Researcher: The target is a putative adenylate cyclase from Teredinibacter turnerae, possibly just one domain of it. Its site crowds lysines and arginines together with acidic residues, so a binder group that complements one charge may repel the next. How does a nanobody fit such a surface?

The target sequence is: MSEEIERKFLLNELPADIATWPQPAAILQGYLQKDQHKDLRIRKKGNKYTLTAKHGTGLVREENEQEIDKTLFDILWPFTAEARIEKLRYTRVIDEGEMVIDKYLGDLSGLLLMEVEFNDEQLARTYSPPLNFAKEVTDDPRYRNAALAAHGTPAI

The starting nanobody is: QVQLVESGGGLVQAGDSLRLSCAASGRTSEIKDVAWFRQAPGKEREFVAAIGWRSGSTYYADSVRGRFTISKDNAKNTVNLRMNSLKSEDTAIYYCAATTDKDDDGFLYETDYNYWGQGTQVTVSS

Computed backbone of the complex, before any changes:
């Protein structure tokens, strides 16, 4: 039984054929609070807006998520000014699995991350990323959304 | 639902090694990440190490990097923490945690994990 693996790469540029890919999804995400015990965030993905609250003490995390309208999102958004992710997400099915390229915008402008979720371990081990990638960052936590929102693009 | 059960804790001497196991059951296909946290007496629970359930990618807190190794046994749906060169500062209750969140958020905070084991005690005598 093979283990599925995802790998993540910094890209120097979008693929030359990006215009032939499906229309990307616009993603705006911002944190009103993010610490050891509380995570309160809002997210826009396409025309869908959500508010998610996670909190935990002890051994059980409680999570509440509610769809919200654009008006409420716009009211809350200014309060996320120091902790935001703004990006376009391109998604494509490939022979090896699913490829996602996030083009970051705003304060993170210039950051391109490619992530491949592989159908099996053999495909992950043999996959060669496009020649325009800068480096693999699969196990670097600085490239997770919450870290990027709080600390910006890591130094190379 | 995901259930996590830790085992392998005990009393050891400084310099010894110990292996903790976290057995996952239930909807294990939904798991994204598994981590070990620990809580020493009188202190906040702190992150120790994490592993991507599918990717196998690992990350370690600075205090344990080079001494601890996290790994996954896919056949048993078990995540192991091999702890070498144990110090008295490693004395704590060790908790296994898992997240099924798919939003590519964080993995360093308690709020990143929605399933938790009951904990296993590790005591390192000097």
């Amino acid at each position: 039984m093979s283990e599925e693996i995802e790998r993540k790469f910094l890209l120097n540029e979008l693929p030359a054929d990006i215009a032939t890919w499906p229309q990307p999804a616009a993603i705006l995400q911002g944190y009103l609070q993010k610490d050891q015990h509380k995570d309160l965030r809002i997210r826009k993905k396409g025309n869908k807006y959500t508010l998610t609250a996670k909190h935990g003490t002890g051994l059980v995390r409680e999570e509440n998520e509610q769809e919200i309208d654009k008006t409420l999102f716009d009211i809350l958004w200014p309060f996320t000014a120091e902790a935001r992710i703004e990006k376009l997400r391109y998604t494509r099915v490939i022979d090896e699995g699913e490829m996602v390229i996030d083009k970051y915008l705003g304060d993170l402008s210039g950051l391109l991350l490619m992530e491949v979720e592989f159908n099996d371990e053999q495909l992950a081990r043999t996959y060669s990323p496009p020649l325009n990638f800068a480096k693999e960052v699969t196990d670097d936590p600085r490239y997770r959304n919450a870290a990027l929102a709080a600390h910006g693009t890591p130094a190379i | 639902q995901v259930q996590l059960v830790e085992s392998g804790g005990g009393l050891v001497q400084a310099g010894d090694s110990l292996r903790l196991s976290c057995a996952a059951s239930g909807r294990t296909s939904e798991i994204k990440d598994v981590a070990w946290f620990r809580q020493a007496p009188g202190k906040e629970r702190e992150f120790v190490a994490a592993i991507g359930w599918r990717s196998g990618s690992t990350y370690y807190a600075d205090s344990v990097r080079g001494r601890f190794t996290i790994s996954k046994d896919n056949a048993k749906n078990t995540v192991n923490l091999r702890m070498n060169s144990l110090k008295s500062e490693d004395t704590a209750i060790y908790y296994c945690a898992a997240t099924t969140d798919k939003d590519d958020d964080g993995f360093l905070y308690e709020t990143d994990y929605n399933y938790w084991g009951q904990g296993t005690q590790v005591t390192v005598s000097s």

Modeller: It starts with an aspartate-rich CDR3 against the basic residues, and CDR1, CDR2 and some framework alongside. Every structure here, and every gain, loss or lack of change in binding, is a computed estimate rather than a measurement. Numbering is sequential along each chain, not by an antibody scheme. Mutations are always in the binder, and each trial is compared with the parent sequence, the best design so far.

Researcher: What happens with glutamate in place of Ser55 in CDR2 and tyrosine in place of Asp103 in CDR3?

Modeller: Predicted affinity is lower, and the complex has no reliable placement. Ser55 has no stable partner, but Asp103 forms salt bridges with the target's Arg41 and Lys54. Neutral tyrosine cannot replace those, which may explain the loss, though either mutation could contribute.

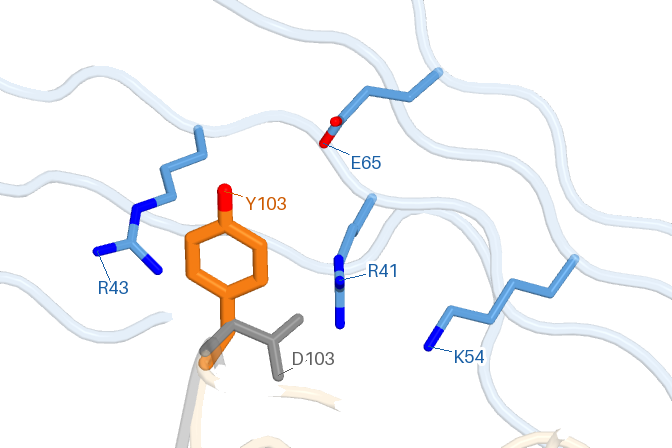
Tyrosine in place of Asp103 near the target's Arg41 and Lys54, with the old side chain gray, the new one orange and target residues blue. The close-ups each come from a single predicted structure, whose polar contacts are dashed; the description keeps to bonds found in a majority of the models.

Researcher: And proline in place of Ser55, phenylalanine in place of Tyr59 in CDR2, and asparagine in place of Asp101 in CDR3?

Modeller: Together they are predicted to weaken binding, leaving the pose uncertain. Asparagine removes the charge that pairs Asp101 with the target's Lys54 and Arg61. Proline constrains the backbone, and phenylalanine drops the hydroxyl from a ring resting on the target's Pro141. Their effects cannot be separated.

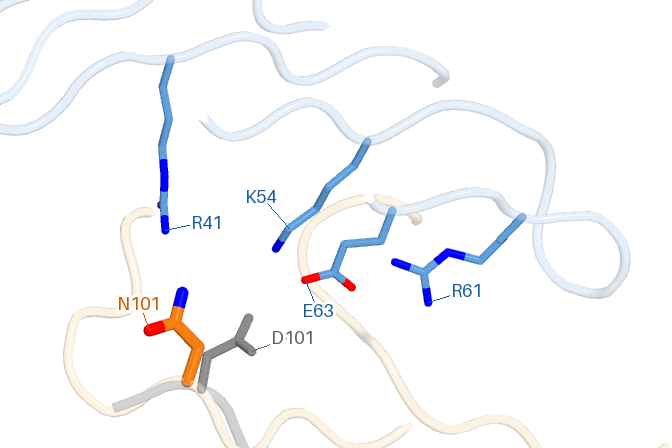
Asparagine in place of Asp101, with the target's Lys54, Arg61 and Glu63.

Researcher: Within CDR3, what about valine in place of Tyr109 and arginine in place of Tyr113?

Modeller: This pair is predicted to diminish binding, with no dependable pose. Tyr109 lies against the target's Lys34, Asp35 and Gln36, a stretch that valine may be too short to cover. Tyr113 only grazes the target's Arg61, where another arginine could be repelled.

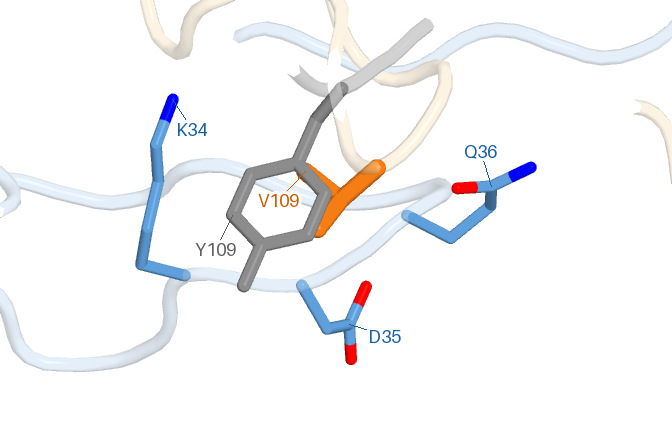
Valine in place of Tyr109, overlaid on the parent pose beside the target's Lys34, Asp35 and Gln36.

Researcher: Suppose valine in place of Tyr109 comes with methionine in place of Tyr113 and phenylalanine in place of Tyr59.

Modeller: Predicted affinity is again lower, and the placement unresolved. Methionine is neutral, so repulsion at binder position 113 cannot explain both results. The shared valine is a suspect, but both trials also remove Tyr113.

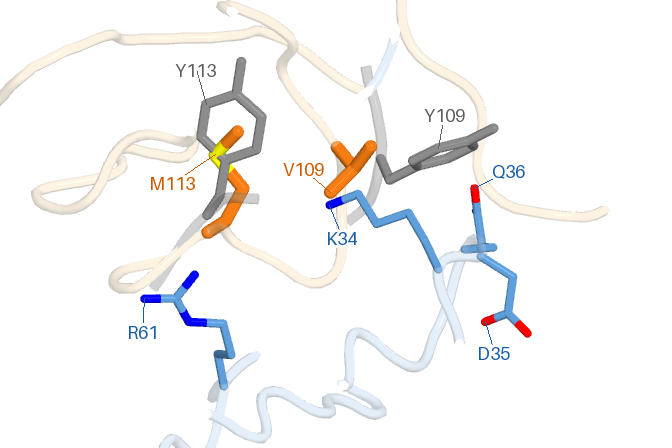
Valine in place of Tyr109 and methionine in place of Tyr113, overlaid on the parent pose with the target's Lys34, Gln36 and Arg61.

Researcher: What does serine in place of Tyr59 do alone?

Modeller: It is predicted to weaken binding, and no trustworthy pose emerges. Aromatic rings sit well against proline, and little serine probably leaves the target's Pro141 uncovered. The parent sequence keeps its tyrosine.

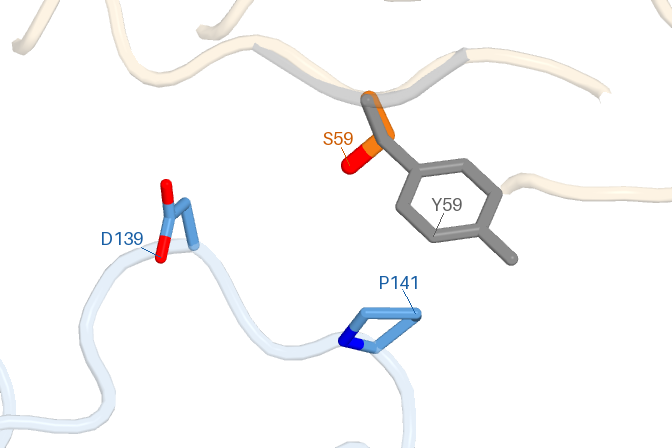
Serine in place of Tyr59, overlaid on the parent pose near the target's Asp139 and Pro141.

Researcher: And phenylalanine in place of Arg54, in CDR2?

Modeller: Predicted affinity is lower, with the pose in doubt. The binder's Arg54 only brushes the target's Glu3, Glu4 and Ile5. Such light contact explains little, although a positive charge plausibly suits this acidic stretch better than a hydrocarbon ring.

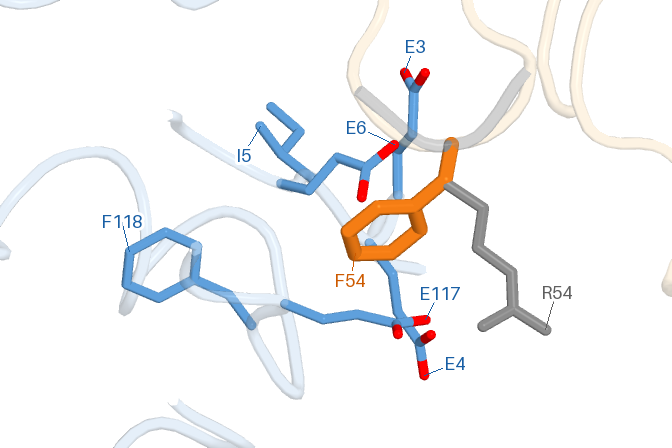
Phenylalanine in place of Arg54, overlaid on the parent pose near the target's Glu3, Glu4 and Ile5.

Researcher: How about proline in place of Thr58 in CDR2, with serine in place of Asp101 and alanine in place of Asp105 in CDR3?

Modeller: The combination is predicted to diminish binding and gives no convincing pose. Thr58 has no lasting contact, but Asp105 hydrogen-bonds to the target's Tyr31 and pairs with its Lys34 and Arg41. Removing that carboxylate along with Asp101's probably leaves the basic cluster poorly complemented.

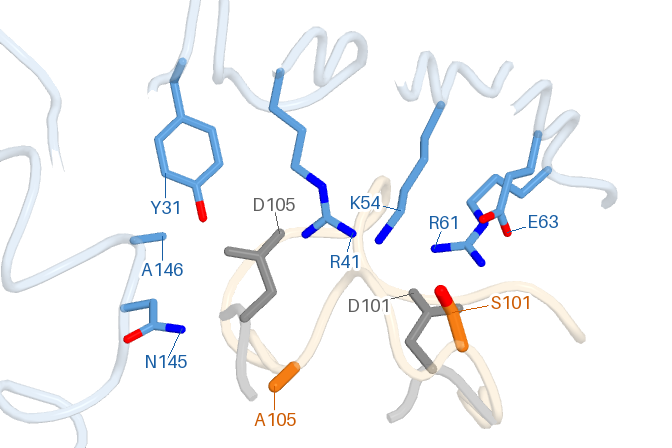
Alanine in place of Asp105 and serine in place of Asp101, overlaid on the parent pose with the target's Tyr31, Arg41, Lys54 and Arg61.

Researcher: What about valine in place of Thr111, in CDR3?

Modeller: Predicted affinity is much higher. Threonine hydrogen-bonds to the backbone of the target's Asp35 and sits against its His37 and Lys38. Valine, similar in shape but with a methyl for the hydroxyl, gives up that bond and extends the packing to the target's Gln36, Asp39 and Lys54. Its backbone also bonds to that of Gln36. The spot seems to favor a nonpolar group nestled among polar residues, and Val111 enters the parent sequence.

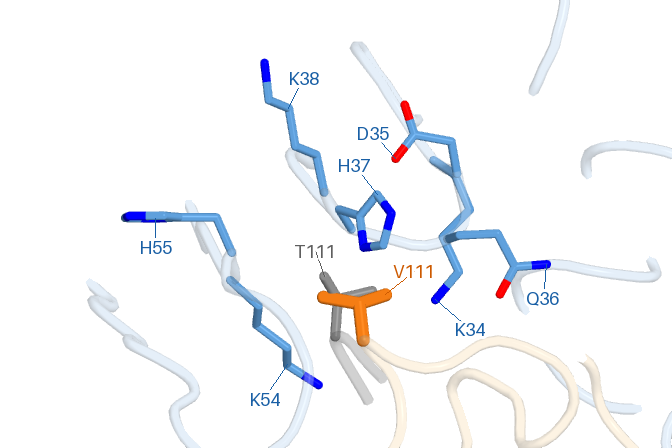
Valine in place of Thr111, among the target's Asp35, Gln36, His37, Lys38 and Lys54.

Researcher: From there, what of tyrosine in place of Asp33 in CDR1, with asparagine in place of Lys102 and lysine in place of Tyr109 in CDR3?

Modeller: They are predicted to weaken binding greatly, and the placement becomes unreliable. Asp33's salt bridge to the target's Arg144 is no longer possible, and lysine replaces a packing ring with a positive charge near the target's Lys34. Either could matter, whereas Lys102 scarcely reaches the target's Glu4.

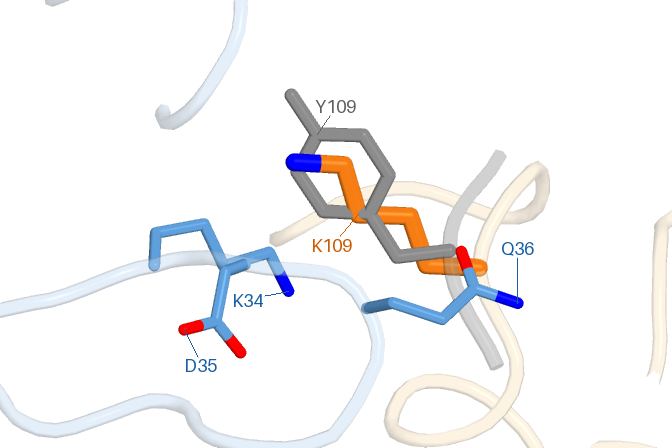
Lysine in place of Tyr109, beside the target's Lys34, Asp35 and Gln36.

Researcher: And threonine in place of Gly52 in CDR2, with glutamine in place of Gly106 and leucine in place of Tyr113 in CDR3?

Modeller: Predicted affinity is far lower, without a credible pose. The original residues only skim the target's Asp139, Arg144 and Arg61, respectively, so lost contacts hardly explain it. The glycines may allow backbone shapes that larger residues resist.

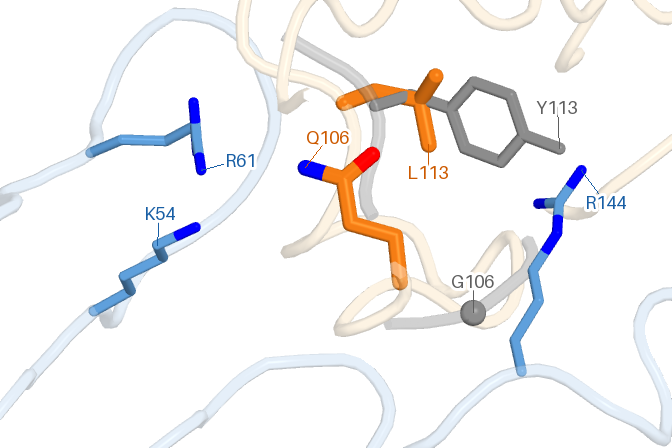
Glutamine in place of Gly106 and leucine in place of Tyr113, with the target's Arg61 and Arg144.

Researcher: What comes of leucine in place of Gly56 in CDR2 and arginine in place of Lys102?

Modeller: The pair is predicted to diminish binding sharply. Leucine gains packing on the target's Ile5, while arginine just grazes its Glu117 instead of Glu4. Elsewhere, the binder's Asp101 loses its salt bridge to the target's Arg61, so the new contact may come at the cost of CDR3's fit.

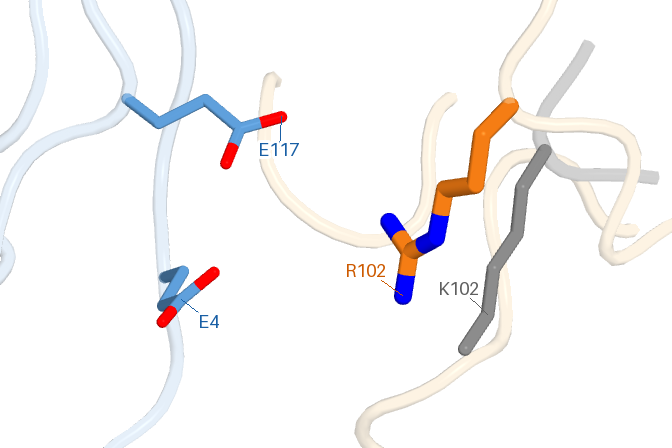
Arginine in place of Lys102, with the target's Glu4 and Glu117.

Researcher: What if phenylalanine in place of Arg54 accompanies phenylalanine in place of Leu108 in CDR3?

Modeller: Predicted affinity is much lower. Phe54 spreads beyond the target's Ile5 to Arg7, Ala124 and Arg125, and Phe108 keeps leucine's contact with the target's Pro141. However, the binder's Asp101 loses its pairing with the target's Arg61, and Asp105 its packing on the target's Tyr31. Extra peripheral packing apparently does not compensate.

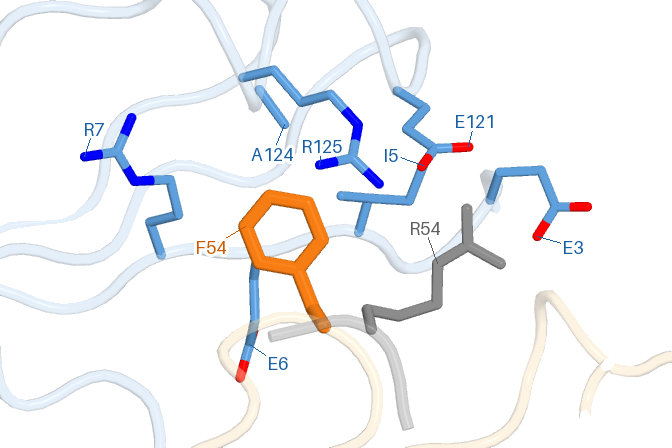
Phenylalanine in place of Arg54, with the target's Ile5, Arg7, Ala124 and Arg125.

Researcher: And tyrosine in place of Ser29 in CDR1, phenylalanine in place of Leu108 and aspartate in place of Tyr109?

Modeller: These are predicted to weaken binding substantially. Tyr29 loses serine's contact with the target's Glu3, while Phe108 stays on its Pro141. Asp109 gains a salt bridge to the target's Lys34, but the binder's Asp105 loses its own, suggesting that the acids compete for that lysine.

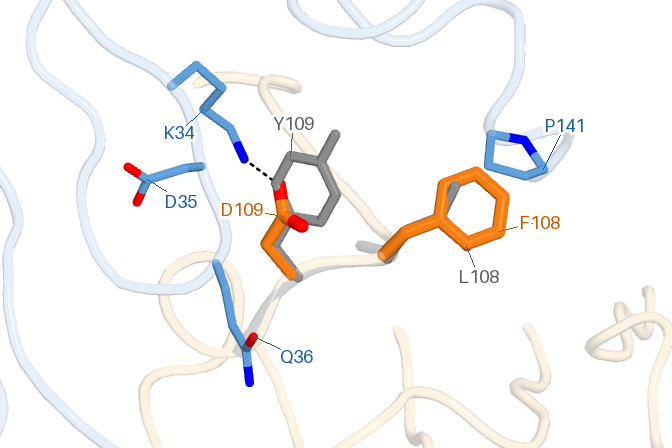
Aspartate in place of Tyr109 and phenylalanine in place of Leu108, with the target's Lys34, Gln36 and Pro141.

Researcher: In CDR3, what about asparagine in place of Asp104 and isoleucine in place of Phe107?

Modeller: They are predicted to boost binding. Asp104 pairs with the target's Lys8 and Arg144 but also lies near its Glu6 and Glu115. Asparagine keeps a hydrogen bond to Lys8 and the backbone bond to the target's Asn145, presumably without the repulsion. Isoleucine packs against the target's Pro141 and Arg144, as phenylalanine does. Neither can be credited alone, and both join the parent sequence.

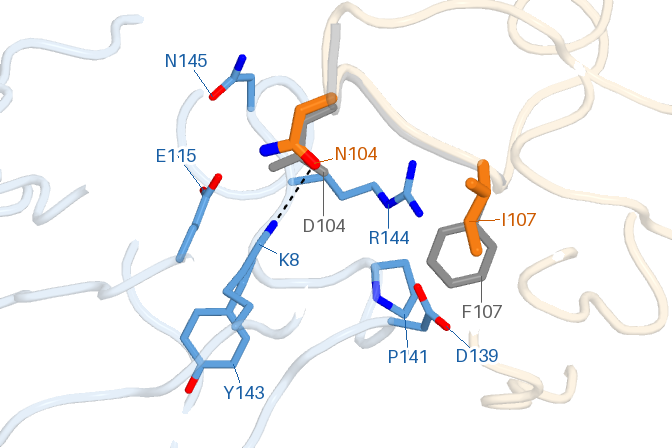
Asparagine in place of Asp104 and isoleucine in place of Phe107, with the target's Lys8, Glu115, Pro141 and Arg144.

Researcher: What about leucine in place of Asp105, tryptophan in place of Gly106 and tyrosine in place of Asp112, all in CDR3?

Modeller: Predicted affinity is far lower, and the pose is indeterminate. Both aspartates pair with the target's Lys34, and Asp105 also with its Arg41. Their replacements cannot, and tryptophan may crowd the loop besides.

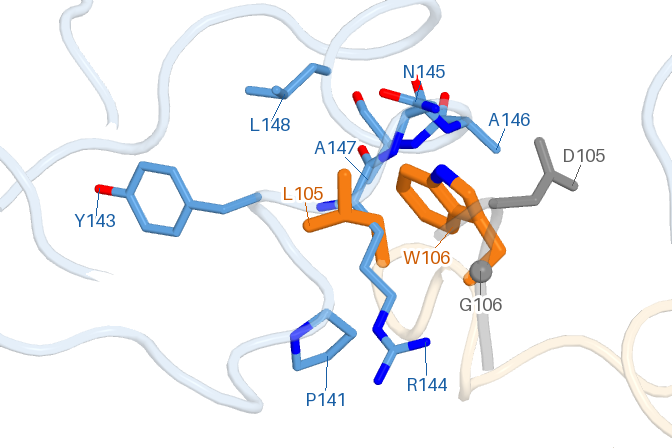
Leucine in place of Asp105 and tryptophan in place of Gly106, overlaid on the parent pose near the target's Arg144, Asn145 and Ala146.

Researcher: And threonine in place of Ser55 and glycine in place of Ser57 in CDR2, with valine in place of Glu110 in CDR3?

Modeller: This set is predicted to strengthen binding. Thr55 keeps the hydrogen bond that serine now makes to the target's Asp139 and adds packing on its Thr138. Gly57 bonds to Asp139 through its backbone. Val110 retains backbone bonding to the target's Gln36 and adds contact with its His37. Closer packing may explain the gain, though individual contributions are unknown. All three are carried forward.

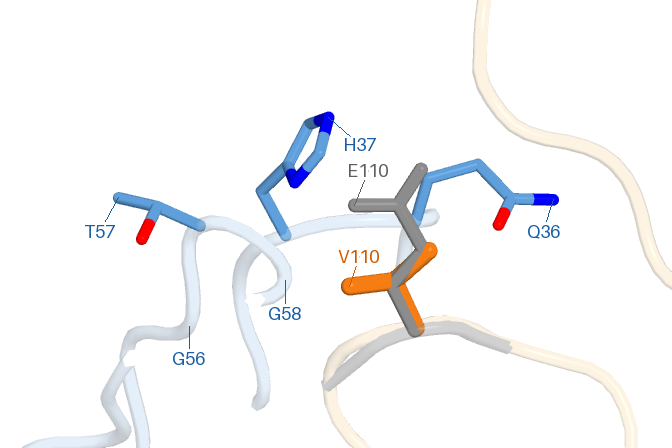
Valine in place of Glu110, beside the target's Gln36 and His37.

Researcher: What happens with asparagine in place of Asp105 and tryptophan in place of Gly106?

Modeller: They are predicted to diminish binding severely. Asn105 lacks aspartate's salt bridges to the target's Lys34 and Arg41. Tryptophan settles against the target's Tyr31, Lys34 and Leu148, but the pose shifts, and the binder's framework Arg45 leaves the target's Gly58. Lost charge, added bulk or both could be responsible.

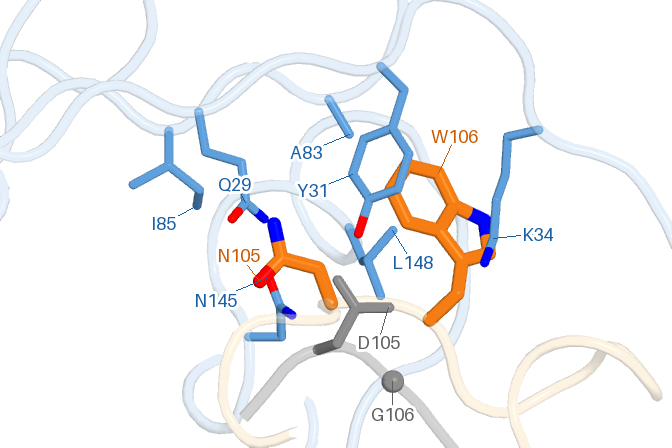
Asparagine in place of Asp105 and tryptophan in place of Gly106, with the target's Tyr31, Lys34, Asn145 and Leu148.

Researcher: Which design is best overall?

Modeller: The one carrying Thr55, Gly57, Asn104, Ile107, Val110 and Val111. Its interface is modelled with confidence, and its predicted affinity is much higher than at the start.

Its sequence is: QVQLVESGGGLVQAGDSLRLSCAASGRTSEIKDVAWFRQAPGKEREFVAAIGWRTGGTYYADSVRGRFTISKDNAKNTVNLRMNSLKSEDTAIYYCAATTDKDNDGILYVVDYNYWGQGTQVTVSS

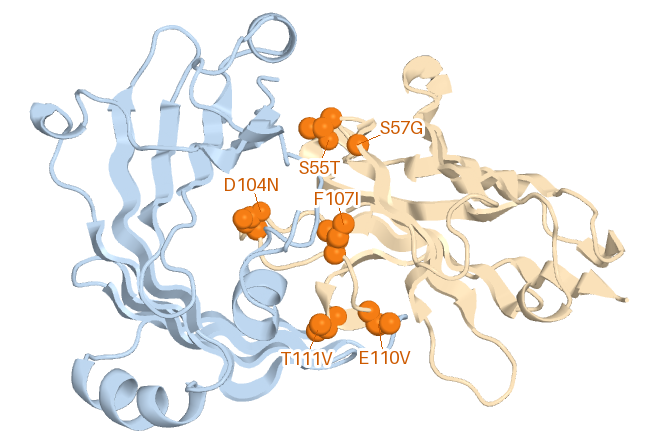
The final complex, with the target pale blue, the binder pale orange and side chains that differ from the start as orange spheres.

Researcher: So what does this target want from a binder?

Modeller: The predictions favor acids at binder positions 101, 103, 105 and 112, facing the target's Lys34, Arg41, Lys54 and Arg61, and a neutral amide at 104, where target charges are mixed. They favor compact nonpolar side chains at 107, 110 and especially 111. Around this core, they favor Tyr59 on the target's Pro141, Tyr109 along its Lys34 to Gln36, Arg54 paired with its Glu121, Asp33 with its Arg144, and small residues at 55 and 57 beside its Asp139.

They disfavor stripping the core acids, replacing those tyrosines, enlarging Gly106, or adding bulk that gains contacts while disturbing CDR3. Only Val111, Tyr59 and Arg54 have support from single mutations, so the other preferences are inferred from combinations.